# An antibody Fv against a SnoaL-like domain-containing protein

Target, a SnoaL-like domain-containing protein: MSDAIRQWMEKYITAWTTNKPEDIRALFTEDAVYATRPYDPDAWRGHEQIVERWLTAADEPDEWTFEWSPLGSDGDLHFVQGRTTYLGDRPSYENLWVVRLGPAGRATAFTEWFMERKA

Starting Fv, with heavy (H:) and light (L:) chains each numbered sequentially: VH: QVQLQQSGSEMARPGASVKLPCKASGDPSVFRYIHWVKQRHGHGPEWIGNIITYSDVINYAEKFKNKVTLTVDRSSRTVYMHLSRLTSEDSAVYYCTRLPKYTPDDYWGQGTSLTVSS VL: DILMTQTPLSLPVSLGDQASISCRSSQNLPDYRGNIFFEWYLQRPGQSPKLLIYKASDRASGVPDRFSGSGSGTDFTLKISRVEAEDLGIYYCFQGTYFPLTFGGGTKLEIK

Modelled complex:
Amino acid sequence: MSDAIRQWMEKYITAWTTNKPEDIRALFTEDAVYATRPYDPDAWRGHEQIVERWLTAADEPDEWTFEWSPLGSDGDLHFVQGRTTYLGDRPSYENLWVVRLGPAGRATAFTEWFMERKA
Amino acid sequence: QVQLQQSGSEMARPGASVKLPCKASGDPSVFRYIHWVKQRHGHGPEWIGNIITYSDVINYAEKFKNKVTLTVDRSSRTVYMHLSRLTSEDSAVYYCTRLPKYTPDDYWGQGTSLTVSS
Amino acid sequence: DILMTQTPLSLPVSLGDQASISCRSSQNLPDYRGNIFFEWYLQRPGQSPKLLIYKASDRASGVPDRFSGSGSGTDFTLKISRVEAEDLGIYYCFQGTYFPLTFGGGTKLEIK
């Protein structure tokens, strides 16, 4: 249970650091859905869109830190609480990530919930 | 101080290839993301693509994908733009640039003027 | 591809005039976090473009306060409160949110 989501989160942090398309694709099944909000009408669908949209918003490795812990799971559905801190003059966030893991530990669906951290 | 240095002018014949350098100096963060821009005389700038130099990730605008190849030499902090199968339509000024995102500063090379003529 | 449409294409002015340049994008420019990577550039003859405004409304380093940017969504405006000779040239809007990154067609600010 917790090992699969921990491995996935480590891969996510790797992809966030490297921004390599192969690292990004390794997180997701070929038909995966990456939503940036619940009920996202503009969710990213499949590897091509996910890689493209990830790269347009890519963070540099010195810009952020990320703390996280698992909140729980229900079968293949996992809930992760996080805190993203951006350095410099930009907002930081508290996160709830909802991850549905499929075969080989790749996400079939991923939804970011995030709230701007107030100073 | 000079942040991005390009060659001044290049000449080539149709069908040839050229390799245009963009050398970064100063703040290392400027070198992390290098964009290339084409500007034909009398026209507006056109984005060619970029390279994420620490991971060799490259993005091209579709119209340049079969014309341009970006490479990096990290030891010399230089990005190269390779143009192939040159035609007169490739005659332009080519800029390398570090575009702003969250900061008040942009950095542009002086531009390389490429002339392709028989 | 996001089309960036500038109006007017040419803007003749007298020194001291107020000038206003518009740019419309073919789709909304804020990213999913609300960041707007929209910029205004000035290009003088024979020179590289130079940043005036980033994040739609923030002045770049060293840019005088007579320049102001505004807008959100798809509609953006650059205003110059009192045109000076150094302000003449071609102005370009630019979006950096979605690949391929795109510039507007330009607005030439010139003397009447």

All structures and binding effects here, however plausible, are predictions rather than measurements.

## Heavy-chain residues near target E60

The first mutant, H:R98S, brings a large predicted loss against the starting design. H:R98 in CDR-H3 forms a salt bridge with E60 (residues without a prefix are the target's). Serine, short and uncharged, makes no lasting contact. New light-chain contacts with D89 do not compensate, which suggests that E60 needs a positive partner.

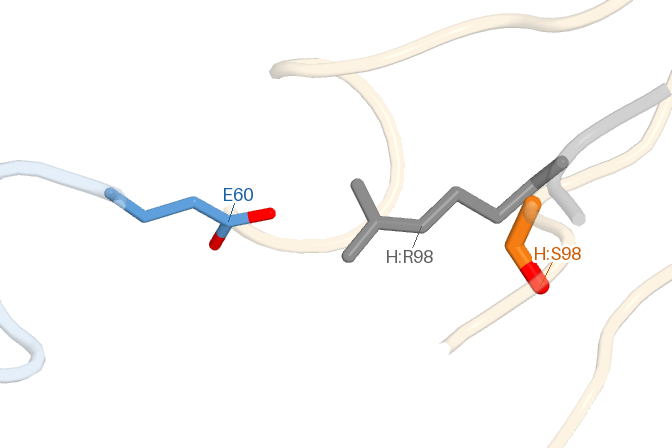
H:R98S beside target E60, with the old side chain gray, the new one orange and target residues blue. Dashes in these pictures mark polar contacts in a single prediction; the description keeps to bonds found in a majority of the models.

H:Y33N/L:A56V is predicted to be advantageous and becomes the running best. In CDR-H1, the tyrosine rests against E60, whereas asparagine only grazes it. Position L:56 in CDR-L2 has no stable contact either way. The contacts do not explain the gain, and neither mutation can be credited alone.

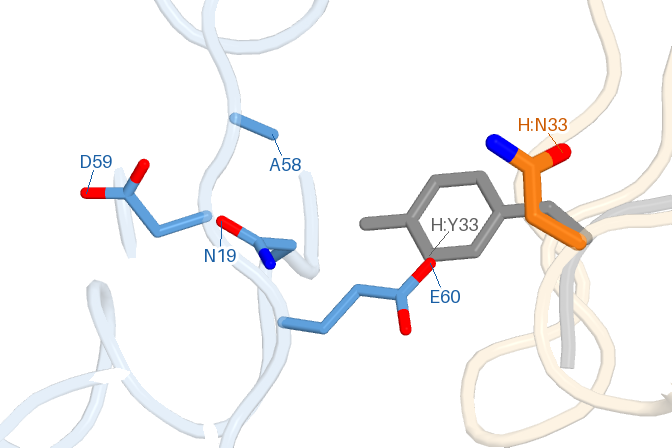
H:Y33N near target N19, A58, D59 and E60.

## The aromatic residues of CDR-H2 and CDR-H3, and CDR-L1

For H:Y54D/H:Y102W/L:R33N, the result is a large predicted loss. H:Y54 in CDR-H2 lies against T18 and P61 and hydrogen-bonds to N19; aspartate keeps only a faint touch on P61. In CDR-L1, L:R33 gives up a salt bridge with D59 and hydrogen bonds to Y86 and the A57 backbone, leaving asparagine against F114. In CDR-H3, tryptophan covers R90 and P91 but lacks the tyrosine's hydrogen bond to R90. Together, the lost polar contacts plausibly account for the drop.

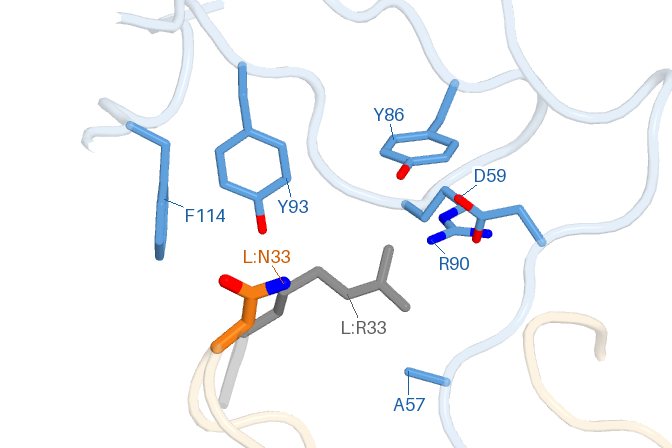
L:R33N among target A57, D59, Y86, R90, Y93 and F114.

H:Y54S/H:S55D/L:R33E is predicted to be severely damaging. No reliable binding pose emerges, so the new contacts are unknown. The mutant alters the same tyrosine and arginine, plus H:S55, which hydrogen-bonds to the T18 backbone. Adding negative charge near an acidic target loop may also contribute.

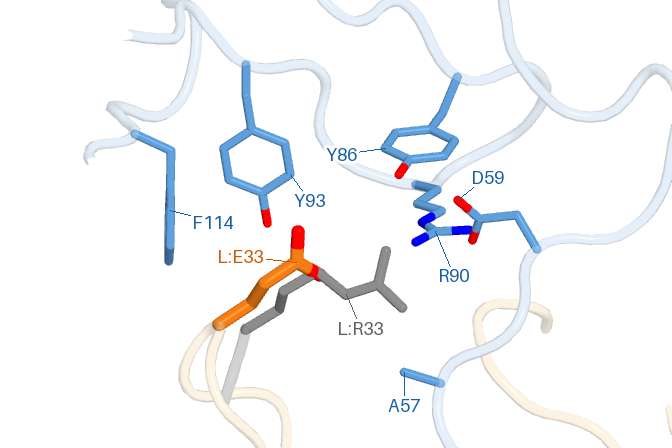
L:R33E with target A57, D59, Y86, R90, Y93 and F114.

On its own, H:Y102W is predicted to be tolerated, leaving the running best unchanged. The larger ring still leans on R90 without the hydrogen bond, while L:R33 switches its salt bridge from D59 to E112. The earlier loss involving this tryptophan therefore probably came from its companions.

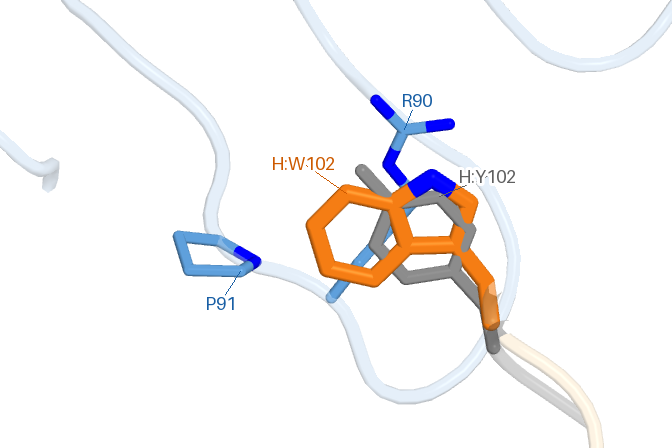
H:Y102W next to target R90 and P91.

H:Y54R/L:T97I gives a large predicted loss, and its placement on the target is uncertain. L:T97 in CDR-L3 only brushes T56, so the well-connected tyrosine is the likelier culprit, although a bulkier isoleucine could also interfere.

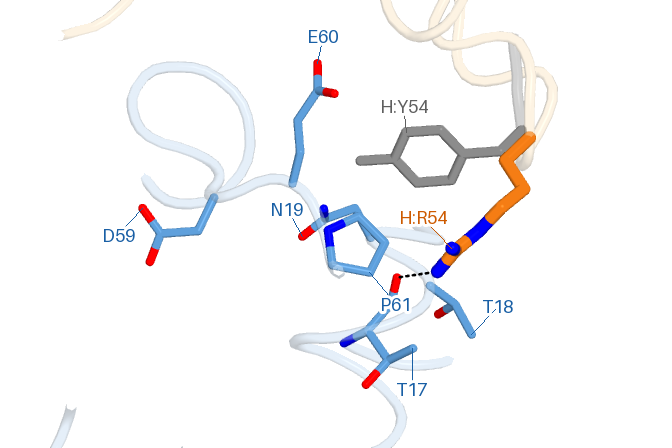
H:Y54R near target T17, T18, N19, D59, E60 and P61.

With H:Y102E/L:T97S/L:F99Q comes another large predicted loss. Glutamate forms a salt bridge with R90 but also sits close to the negative D59. In CDR-L3, glutamine loses the packing of L:F99 on T56, while L:S97 stays as marginal as the threonine. Charge repulsion, lost aromatic packing or both may outweigh the new ion pair.

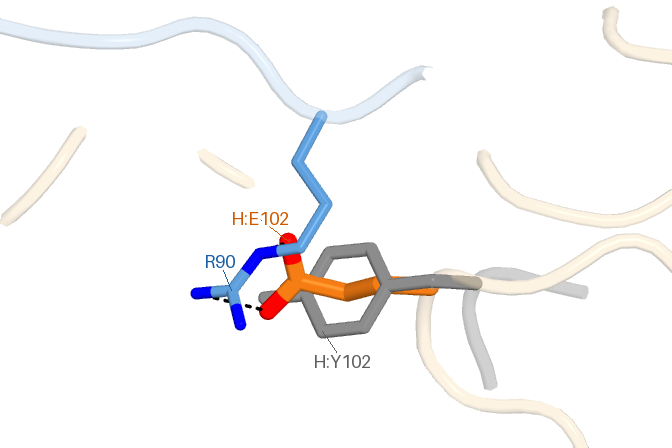
H:Y102E beside target R90.

## The target's L55–E60 segment and its surroundings

H:I52R/H:I58T/L:T97N yields a predicted gain and becomes the running best. H:I52 in CDR-H2 has no stable contact, but arginine reaches far enough to form a salt bridge with E60 and a hydrogen bond to the L55 backbone. H:N33 and H:Y54 now hydrogen-bond to E60 too, while H:R98 releases it. H:T58 stays out of contact and L:N97 just skims T56. The arginine is the likeliest contributor, though this mutant does not isolate it.

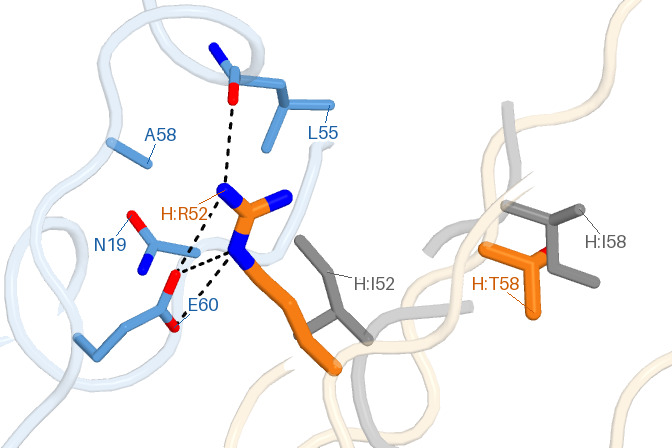
H:I52R/H:I58T with target N19, L55, A58 and E60.

H:R52K is predicted to be highly damaging despite keeping the charge. Lysine rests on A58 and E60 and hydrogen-bonds to the A58 backbone, but makes neither of arginine's bonds. The pose shifts, and H:Y54 loses T18 and N19. Arginine's broad guanidinium group seems able to bridge two sites that lysine's single amino group cannot.

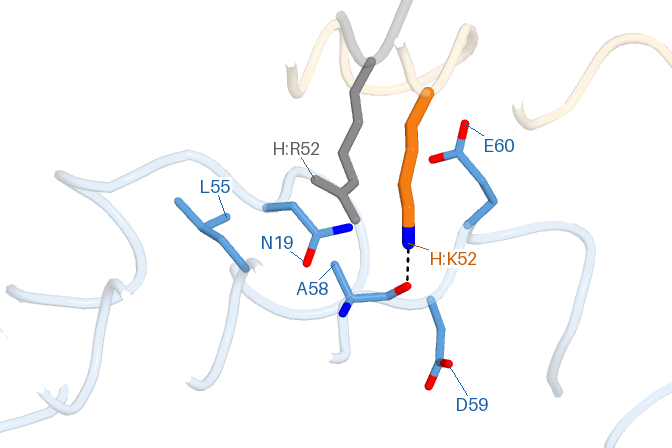
H:R52K among target N19, L55, A58, D59 and E60.

A large predicted loss follows H:Y54M/L:Y32D/L:R33K. Methionine holds none of the tyrosine's contacts with T18, N19, E60 and P61. In CDR-L1, L:Y32 spreads across T36, W44, A57 and F114, whereas aspartate retains only T36. Lysine trades arginine's bonds to A57, D59 and Y86 for a salt bridge with E112. Removing two well-packed rings probably costs more than that bridge returns.

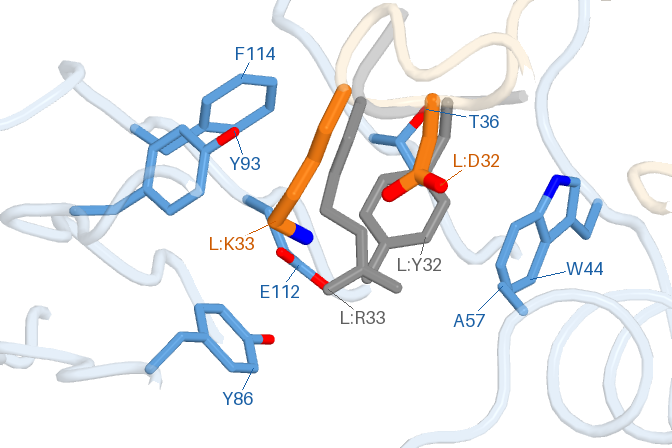
L:Y32D/L:R33K with target T36, W44, A57, Y86, Y93, E112 and F114.

The single mutation L:N97D is predicted to be advantageous and joins the running best. Where asparagine hardly reaches T56, aspartate forms a salt bridge with the helical residue R53, along with backbone-mediated hydrogen bonds to R53 and T56. H:K101 and H:Y102 gain hydrogen bonds to the backbones of T56 and A57, and L:R33 pairs with E112, though H:Y102 loses its bond to R90. Since the side chains are similar in size, the added charge probably drives the gain.

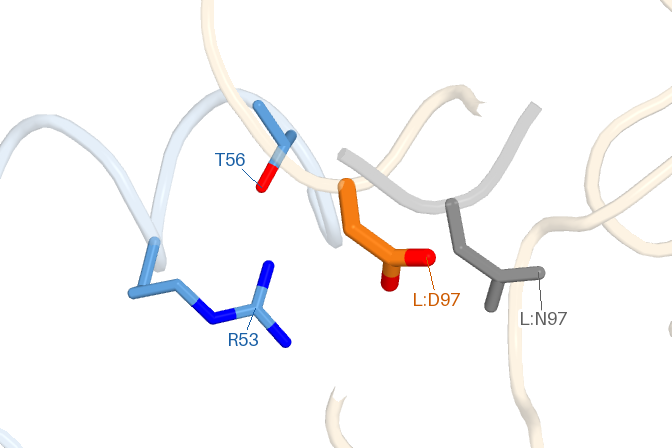
L:N97D beside target R53 and T56.

H:R32K/H:R52K produces a large predicted loss. In CDR-H1, H:K32 preserves the salt bridge with D62 but no longer lies against E60. H:K52 again bonds to the A58 backbone in place of L55 and E60, and the recent CDR-H3 backbone contacts disappear. The earlier single mutant suggests that H:R52K could explain this alone.

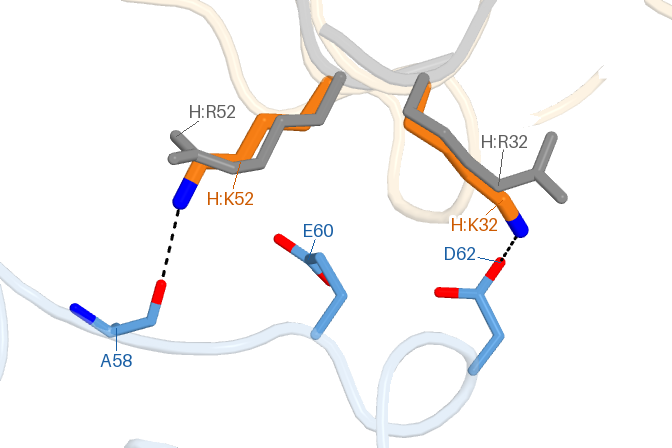
H:R32K/H:R52K near target A58, E60 and D62, with the old binder laid onto the new pose.

## The rim of the interface and nearby CDR positions

H:P104A is predicted to be tolerated and is not carried forward. This CDR-H3 proline only brushes D89 and alanine makes no persistent contact, so little seems at stake.

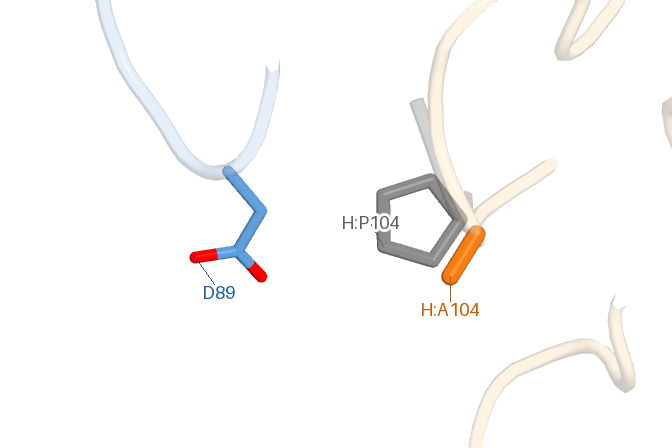
H:P104A near target D89.

For H:V57T, predicted binding hardly changes, and the running best keeps valine. That CDR-H2 residue sits against K20 and P21; the similarly shaped threonine retains P21, which appears sufficient.

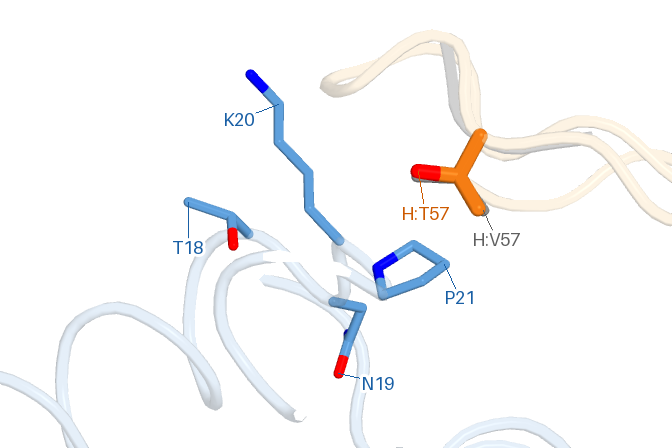
H:V57T with target T18, N19, K20 and P21.

H:N33S/H:N59V/L:R33T is also predicted to be tolerated and is not kept. Serine loses the hydrogen bond to E60, and valine skims L55 just as H:N59 does. Threonine stays against F114 but drops the E112 salt bridge. Those two polar bonds appear dispensable in this background, which cautions against blaming the earlier losses on L:R33 alone.

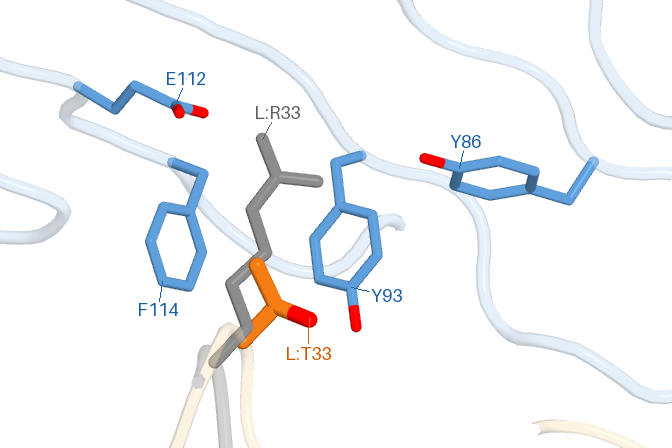
L:R33T among target Y86, Y93, E112 and F114.

H:R52L/H:S55L is predicted to be strongly damaging. H:L52 cannot reproduce arginine's bonds and merely grazes N19. H:L55 presses against T18, replacing serine's backbone hydrogen bond and K20 contact. H:Y54 loses T18, and H:V57 loses K20 and P21. H:R98 regains E60, but this apparently cannot offset the disruption of CDR-H2.

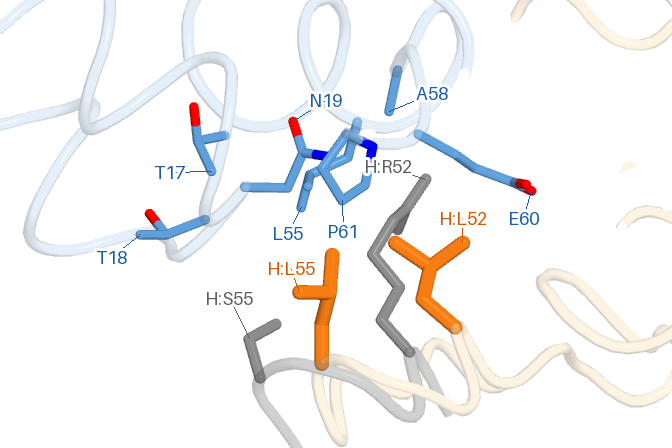
H:R52L/H:S55L with target T17, T18, N19, L55, A58, E60 and P61.

H:V57I/L:Y32F/L:Y98F leaves predicted binding about level, so the running best stands. Isoleucine keeps K20 and P21, L:F32 keeps T36, W44 and A57, and L:F98 in CDR-L3 still lies against R53. Both tyrosines seem to act through their rings rather than their hydroxyls.

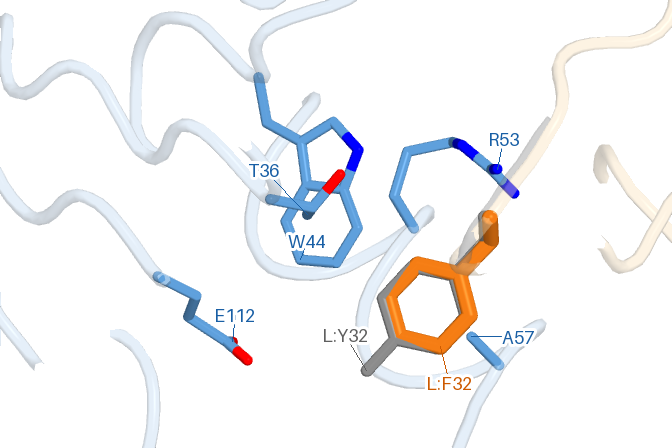
L:Y32F near target T36, W44, R53, A57 and E112.

## The whole interface

The best design overall carries H:Y33N/H:I52R/H:I58T/L:A56V/L:T97D, the last reached through asparagine. It shows a large predicted gain over the start, with a confidently modelled interface.

Final Fv: VH: QVQLQQSGSEMARPGASVKLPCKASGDPSVFRNIHWVKQRHGHGPEWIGNIRTYSDVTNYAEKFKNKVTLTVDRSSRTVYMHLSRLTSEDSAVYYCTRLPKYTPDDYWGQGTSLTVSS VL: DILMTQTPLSLPVSLGDQASISCRSSQNLPDYRGNIFFEWYLQRPGQSPKLLIYKVSDRASGVPDRFSGSGSGTDFTLKISRVEAEDLGIYYCFQGDYFPLTFGGGTKLEIK

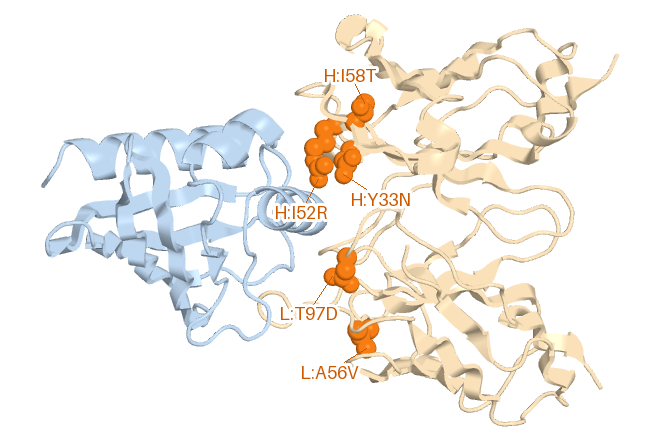
The final complex, with the target pale blue, the binder pale orange and side chains that differ from the start as orange spheres.

The predictions favor two charged anchors: arginine at H:52, spanning E60 and the L55 backbone, and aspartate at L:97, facing R53. Around them, they favor tyrosine at H:54 against T18, N19, E60 and P61, a small hydrogen-bonding residue at H:55, and aromatic rings at L:32, L:99 and H:102. Support for these surrounding positions comes mostly from combined mutations, so it is less certain. H:R32 supplies a further salt bridge to D62.

There is room for conservative variation at H:57, L:32, L:98 and H:102, and for smaller residues at H:104 and, in the final background, H:33 and L:33. The predictions argue against leaving E60 without an arginine partner, substituting lysine or leucine at H:52, stripping out the contacting rings, and adding negative charge near D59 and E60.